# A nanobody against a Citrobacter freundii Dabb family protein

The starting design was a 117-residue nanobody (VHH) modelled on a Dabb family protein from Citrobacter freundii. All structures were computed, and the changes in binding reflect a prediction model's assessment of each interface rather than measurements.

Target sequence: MIRHIVFLSLRKEISKRSVECLMRYFEYVANNVEGCMGFEWGENICNEDVRAGYTHCVVISFRSLIAKETYLILDEHQKLSARLRMAASDIAVADIDVSNVI

Starting nanobody: QVQLVESGGGLVQAGGSLRLSCAASGISFRINAMAWYRQDPGKQRALVARIFNNGKTNYDDSVKGRFTISRDNAKNTVHLQMNSLKPEDTAVYYCNAFSVEEFEDYWGQGTQVTVSS

The two are predicted to dock like this:
């Protein structure tokens, strides 16, 4: 199982309603992939000095690396990416393999 | 004008069942997902179940195995079959619809579900 982790520094001008619509769109695009096993998001509640200014986090669980790569090449993913670039001043991505987690 | 109308709420004893229905009208665009949310007094609305236009579903853990969401895509109608109801399920339930094309959520007025012990 692959965790596709996206940190977003959403611009302060973005309303709570627009954030929610953006996240529903994000979830919709992820669920177009057969191997999407889960979608979670939330506000960053970290108080530690290493927060790095990220305001929100999205976690998509994929059955396999192939499923994640299929997601990344969707036409709808390109449209989503454009919306994210408009809404966020910074985006950071990590992919982790959790197959060996006990 | 988009309207979502919920029905099927009411009073039921614990262990009983209810079926919520929501019909969407005034829609000239695609609805990509429909959902049921619940609201407890003084709290924000919380997702109960969502269904996408491709048939995939998501459930809150507290209702998994007891509730079933279903959708008629042609009619933009969504249902929530609520089985094995508990007093903790007491809330106002709202229908939600999301459109990618409009980049917008639509909400119903809510229907009360009350589960007595």
């Amino acid at each position: 199982m692959i965790r596709h982790i996206v940190f977003l520094s959403l611009r302060k001008e973005i309303s709570k309603r627009s954030v929610e619509c953006l996240m529903r769109y994000f979830e919709y695009v992820a669920n177009n992939v057969e191997g999407c096993m889960g979608f979670e998001w939330g506000e960053n509640i970290c108080n530690e000095d290493v927060r790095a200014g990220y305001t929100h986090c999205v976690v998509i669980s994929f059955r396999s690396l192939i499923a994640k790569e299929t997601y990344l090449i969707l036409d709808e993913h390109q449209k989503l990416s454009a919306r994210l670039r408009m809404a966020a001043s910074d985006i950071a991505v990590a992919d982790i393999d959790v197959s060996n987690v006990i | 004008q988009v309207q979502l109308v919920e029905s099927g709420g009411g009073l039921v004893q614990a262990g009983g069942s209810l079926r919520l229905s929501c019909a969407a009208s005034g829609i000239s665009f695609r609805i990509n997902a429909m959902a049921w949310y619940r609201q407890d007094p003084g709290k924000q609305r919380a997702l109960v179940a969502r269904i996408f236009n491709n048939g995939k579903t998501n459930y809150d853990d507290s209702v998994k195995g007891r509730f079933t969401i279903s959708r008629d895509n042609a009619k933009n109608t969504v249902h929530l079959q609520m089985n094995s109801l508990k007093p903790e399920d007491t809330a106002v339930y709202y229908c939600n619809a999301f459109s990618v094309e409009e980049f917008e959520d639509y909400w119903g007025q809510g229907t009360q579900v009350t589960v007595s012990s």

Numbering is sequential along each chain and follows no antibody scheme. The nanobody lay along a helical stretch of the target. In CDR3, F98, V100 and F103 gathered around target Y25, while E104 and D105 formed salt bridges with target R17 and R24. Framework Y37 also hydrogen-bonded to that R24. Further along, CDR1 N32 hydrogen-bonded to target Y28, and CDR2 covered target E27 and N31 and reached the loop beyond. Every edit below was to the nanobody.

## 1. N32->H, K56->T, F103->V

Edits to all three CDRs were predicted to weaken binding greatly. N32 had bonded to target Y28, K56 to target N31 and the following loop, and F103 had rested against target C21, L22, Y25 and R83. The variant could not be placed reliably, and no single edit could be blamed.

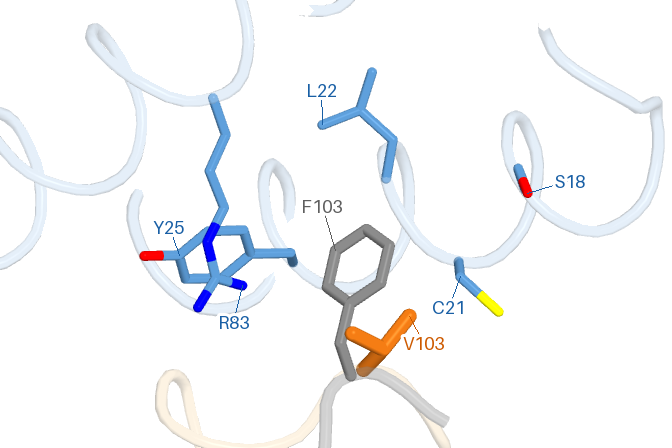
F103->V near target C21, L22, Y25 and R83, with the old side chain gray, the new one orange and target residues blue. In every panel, a dashed line is a polar contact in that particular model; the discussion ignores those that don't recur across predictions.

## 2. D105->E

Lengthening this CDR3 acid was predicted to improve binding, and E105 was carried forward. It kept the salt bridge to target R24, though it lost the aspartate's packing there and approached the like-charged target E20. The extra methylene may have allowed better geometry, but the contacts did not explain the gain.

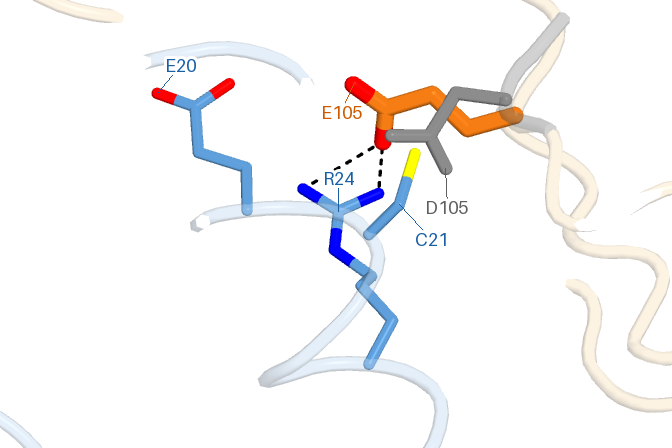
D105->E with target E20, C21 and R24.

## 3. F52->L, K56->R, E104->Q

These two CDR2 edits and one in CDR3 gave a much poorer predicted binder than the best design so far. F52 had spanned target E27, Y28 and N31, whereas leucine reached only N31. R56 still bonded to the target loop, but neutral Q104 gave up the salt bridge to target R17. Nanobody R30 gained a hydrogen bond to target Y28 as nanobody N32 lost its own. Reduced packing and lost charge pairing could both have contributed.

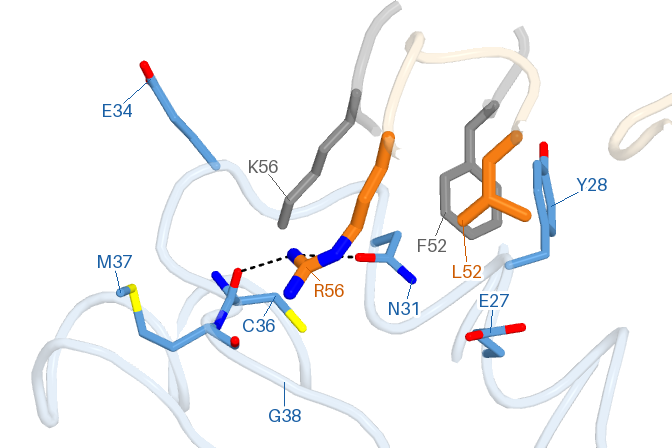
K56->R and F52->L with target E27, Y28, N31 and C36.

## 4. R50->L, F52->M, N54->P

Rebuilding CDR2 this way was predicted to impair binding severely. L50 and M52 both touched target Y28 and N31, but the salt bridge from R50 to target E27 was gone. Proline, which has no hydrogen bond donor, lost N54's link to the backbone of target N31. Nanobody N32 and K56 also lost hydrogen bonds. Nonpolar contact seemed a poor substitute on this polar patch.

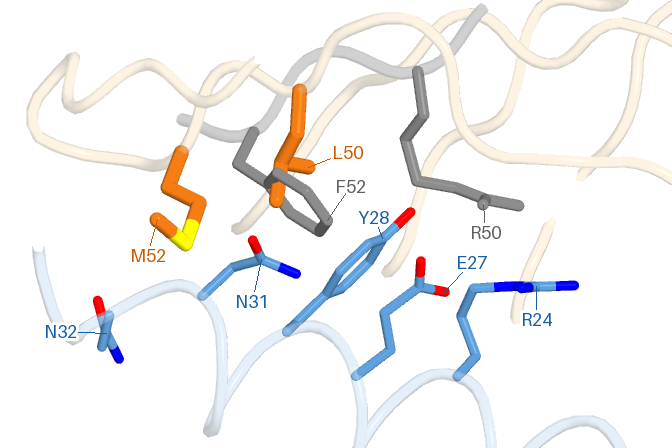
F52->M and R50->L with target R24, E27, Y28 and N31.

## 5. F52->V, F98->L, E105->R

Removing two aromatic rings and reversing a charge was predicted to weaken binding sharply. No dependable pose emerged. F98 had lain against target C21, R24 and Y25, and F52 against the next part of the helix. An arginine at 105 would also be expected to repel target R24, the glutamate's former partner.

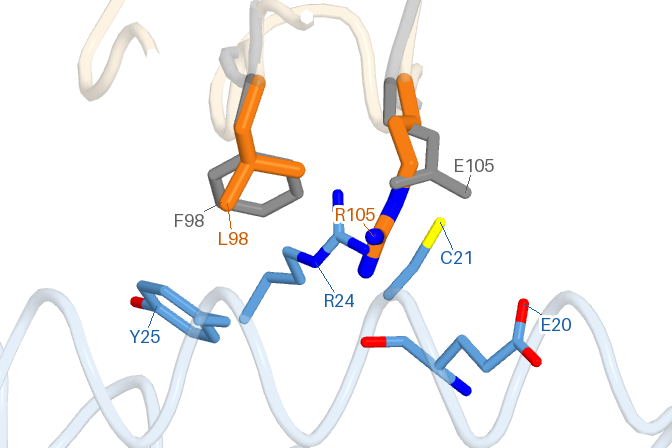
F98->L and E105->R overlaid on the earlier design's pose, with target E20, C21, R24 and Y25.

## 6. V100->L

One extra carbon at this CDR3 position made a far poorer predicted binder. Valine had touched both target Y25 and Y28. Leucine kept only Y25, and nanobody N32 lost its hydrogen bond to Y28. The compact, beta-branched valine probably fitted these tyrosines in a way that the longer side chain could not.

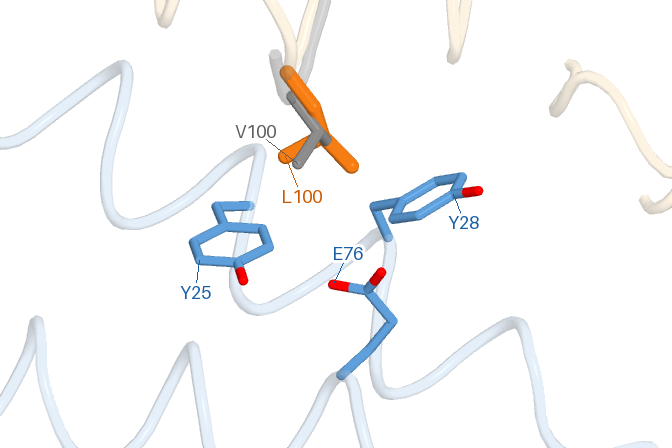
V100->L with target Y25, Y28 and E76.

## 7. N32->Y

Tyrosine at this CDR1 position was predicted to impair binding greatly. The small amide had both touched and hydrogen-bonded to target Y28, and its replacement left the complex without a trustworthy pose. As the only edit, it marked the position as sensitive, perhaps because a ring did not fit there.

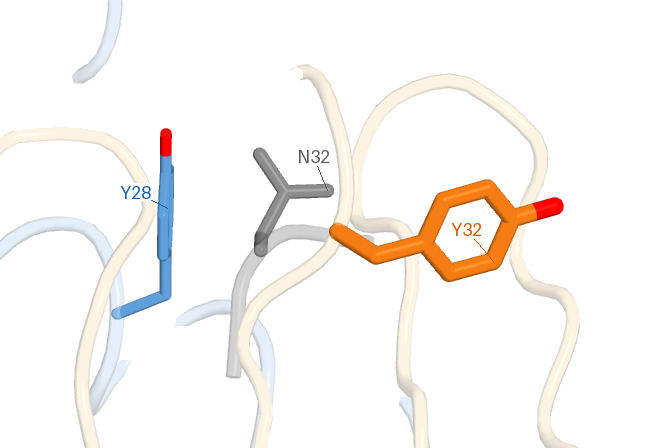
N32->Y beside target Y28.

## 8. N32->S, R50->T, N53->R

This CDR1 and CDR2 combination was predicted to weaken binding. The shorter S32 and T50 made no lasting contacts, giving up their links to target Y28 and E27. R53, replacing an asparagine that had only grazed the target, bonded to Y28 and formed a salt bridge with target E76. These gains apparently did not cover the losses.

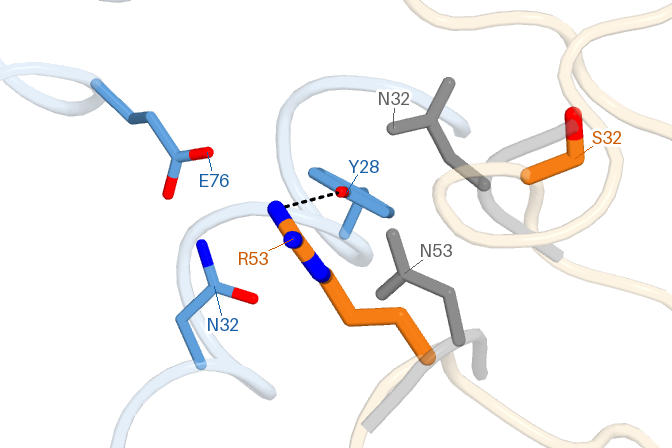
N53->R and N32->S with target Y28, N32 and E76.

## 9. N58->K, V100->M

This pair, in CDR2 and CDR3, produced a much poorer predicted binder. K58 turned a marginal contact with target E27 into a salt bridge, and M100 kept both target tyrosines while extending to target E76. Nanobody N53 also gained a bond to target Y28. The contacts did not account for the decline, though the earlier leucine result cast suspicion on a longer residue at 100.

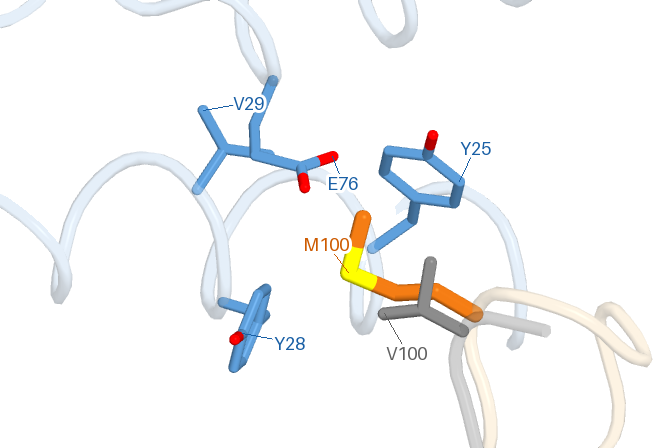
V100->M with target Y25, Y28, V29 and E76.

## 10. F52->G, K56->Y, V100->E

Predicted binding weakened greatly with these three edits, and the model found no convincing placement. Glycine removed the CDR2 ring from the target helix, tyrosine replaced the amine that had bonded to the target loop, and glutamate put a charge where valine had met target Y25 and Y28. Any of these could have been costly.

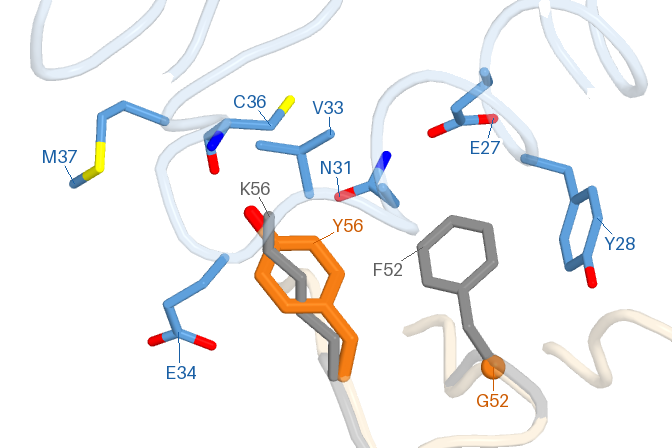
K56->Y and F52->G overlaid on the earlier design's pose, with target E27, Y28, N31, V33 and C36.

## 11. N96->Y, F98->L

Adding one ring to CDR3 while removing another was predicted to impair binding heavily. Y96 made a new contact with target R24, but L98 met target Y28 instead of F98's partners C21, R24 and Y25. In CDR2, F52 lost target E27 and N54 lost its backbone bond to target N31, suggesting that the whole nanobody had shifted.

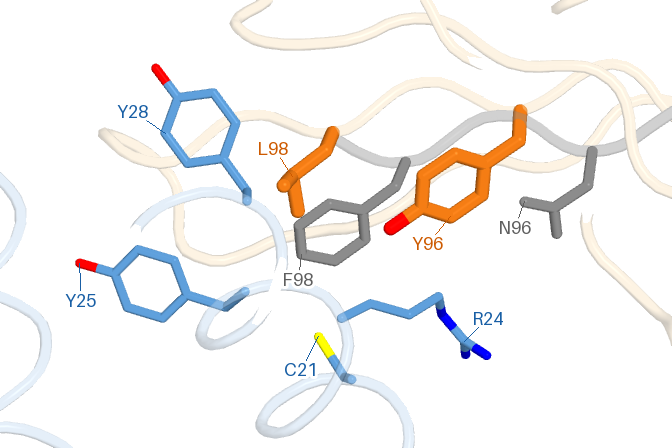
F98->L and N96->Y with target C21, R24, Y25 and Y28.

## 12. F103->Y, E105->D

These conservative CDR3 edits gave a poorer predicted binder. Y103 kept most of the ring's contacts and hydrogen-bonded to the backbone of target L22, while D105 still paired with target R24. Reversing the favorable edit of variant 2 may have explained the decline, so the hydroxyl's own effect remained unclear.

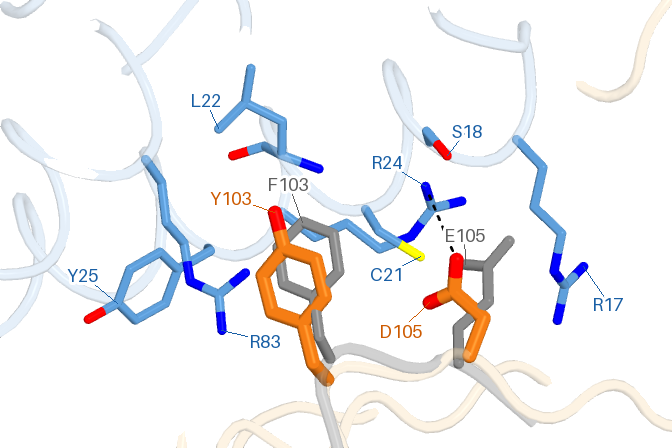
F103->Y and E105->D with target C21, L22, R24, Y25 and R83.

## 13. N53->D, N58->K

Two new charges in CDR2 were predicted to strengthen binding, and both joined E105 in the best design so far. Each replaced an asparagine at the fringe of the interface. D53 lay against target Y28 and hydrogen-bonded to it, as suits a carboxylate near a tyrosine hydroxyl. K58 formed a salt bridge with target E27 and bonded to the backbone of target F39. The credit could not be divided, but K58's presence here pointed further to M100 as the problem in variant 9.

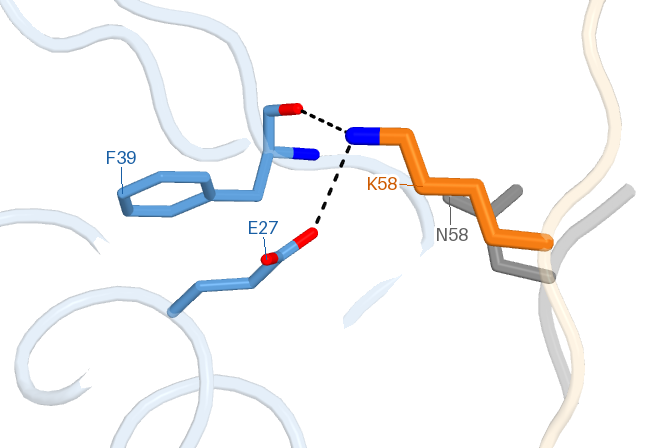
N58->K with target E27 and F39.

## 14. F29->Y, A33->T, E104->D

Two CDR1 edits and a shorter CDR3 acid yielded a better predicted binder, and all three were retained. Position 29 stayed clear of the target, T33 brushed target Y28, and D104 preserved the salt bridge to target R17. These small contact changes did not explain the improvement or single out an edit.

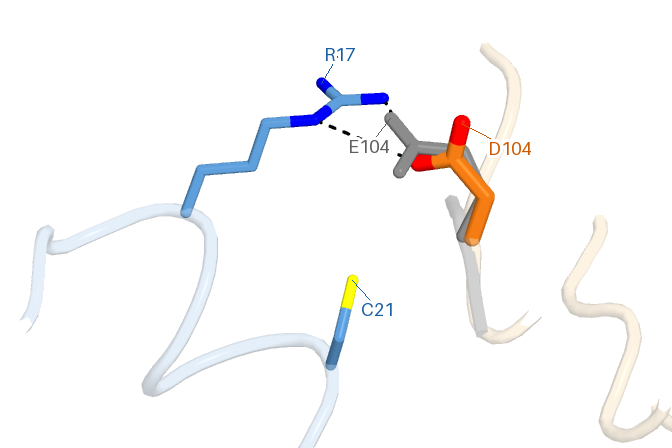
E104->D with target R17 and C21.

## 15. T33->W, F52->N

Enlarging CDR1 position 33 and making CDR2 position 52 polar was predicted to weaken binding drastically. The pose became too uncertain to read. Tryptophan may have crowded target Y28, while asparagine offered much less surface than the ring that had covered target E27, Y28 and N31.

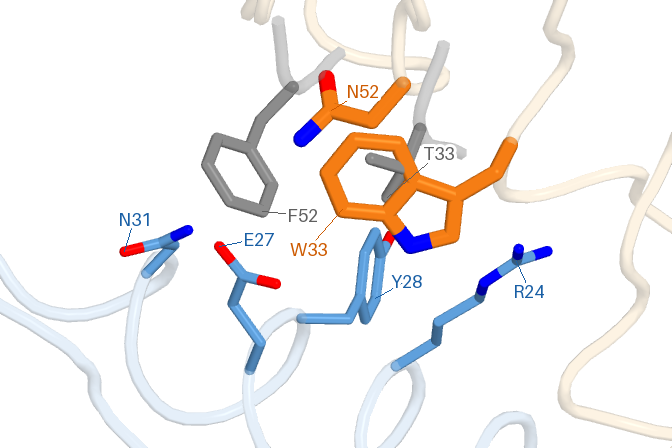
F52->N and T33->W with target R24, E27, Y28 and N31.

## 16. D53->Q, F103->A, D104->Y

This variant, edited in CDR2 and CDR3, was a far poorer predicted binder. It lacked a reliable pose. The edits removed the carboxylate bonded to target Y28, the ring beside target L22 and Y25, and the acid paired with target R17, so their costs could not be separated.

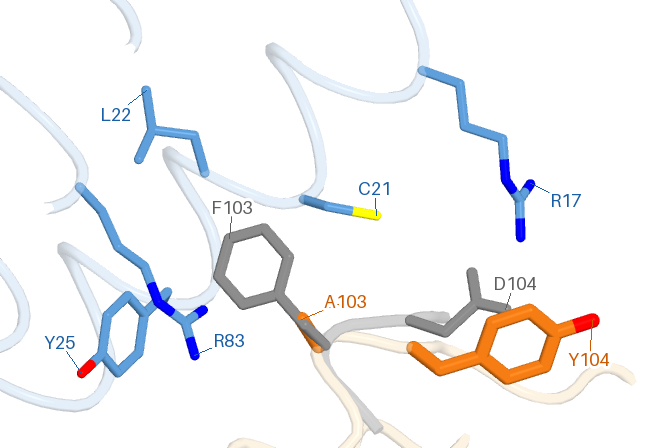
F103->A and D104->Y with target R17, C21, L22, Y25 and R83.

## 17. N32->D, D53->N

Moving a negative charge from CDR2 to CDR1 was predicted to impair binding greatly. D32 still touched target Y28 and N53 only skimmed it, with neither keeping its hydrogen bond. A new bond from nanobody N96 to target R24 did not appear to compensate. Similar shapes were evidently not enough, and the placement of amide and carboxylate probably mattered.

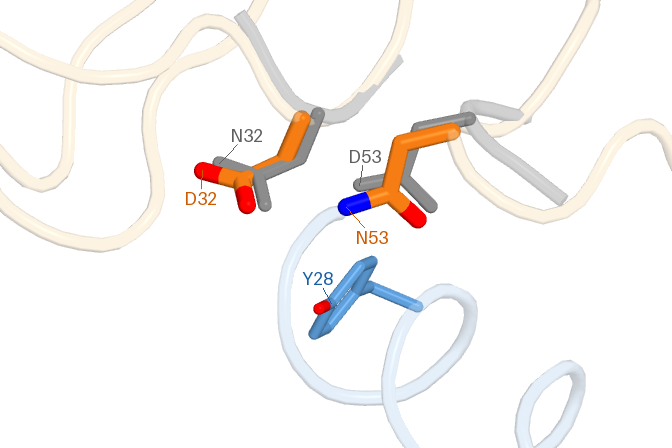
N32->D and D53->N beside target Y28.

## 18. F103->W

A larger ring at this CDR3 position left predicted binding essentially unchanged, and F103 was kept. Tryptophan met the same target residues, C21, L22, Y25 and R83. The site seemed to have room for it but to offer no additional partner.

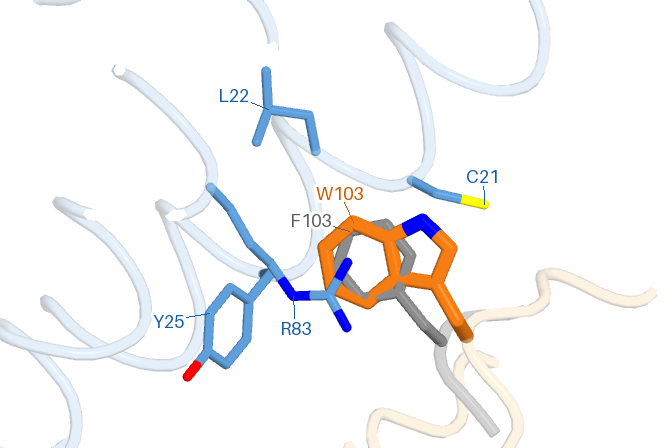
F103->W with target C21, L22, Y25 and R83.

## What the predictions favored

The best design overall was variant 14, carrying F29->Y, A33->T, N53->D, N58->K, E104->D and D105->E. It was a much better predicted binder than the start and had a confidently modelled interface.

Final nanobody: QVQLVESGGGLVQAGGSLRLSCAASGISYRINTMAWYRQDPGKQRALVARIFDNGKTKYDDSVKGRFTISRDNAKNTVHLQMNSLKPEDTAVYYCNAFSVEEFDEYWGQGTQVTVSS

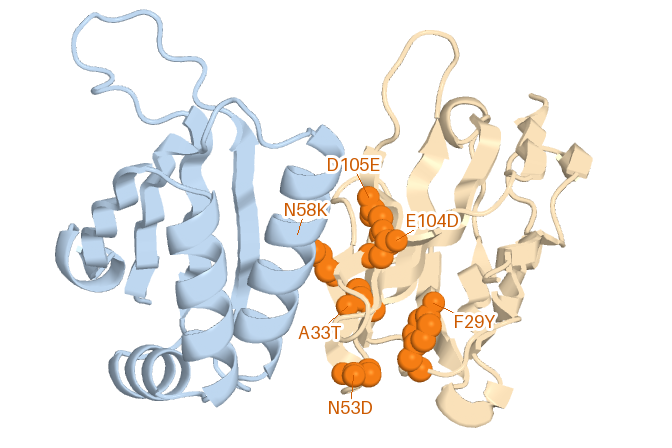
The whole final complex, with the target pale blue, the nanobody pale orange and side chains that differ from the start as orange spheres.

The predictions favored nonpolar side chains along the target helix: F98 against target C21, R24 and Y25, a compact V100 against target Y25 and Y28, and phenylalanine or tryptophan at 103. F52 covered target E27, Y28 and N31. Every variant replacing F52 or F98 fared much worse, although all carried other edits.

Around this core, the favored polar groups were nanobody N32 and D53 bonding to target Y28, R50 and K58 pairing with target E27, and N54 and K56 bonding to the target backbone at N31 and the following loop. In CDR3, an acid at 104 paired with target R17. Glutamate was preferred to aspartate at 105, though in the final model its backbone bonded to target R17 and its salt bridge to target R24 was no longer seen.

The clearest things to avoid were tyrosine at nanobody position 32 and leucine at 100, each harmful alone in the predictions. Combinations that removed the core rings or the salt bridges were also disfavored, even when they added contacts elsewhere.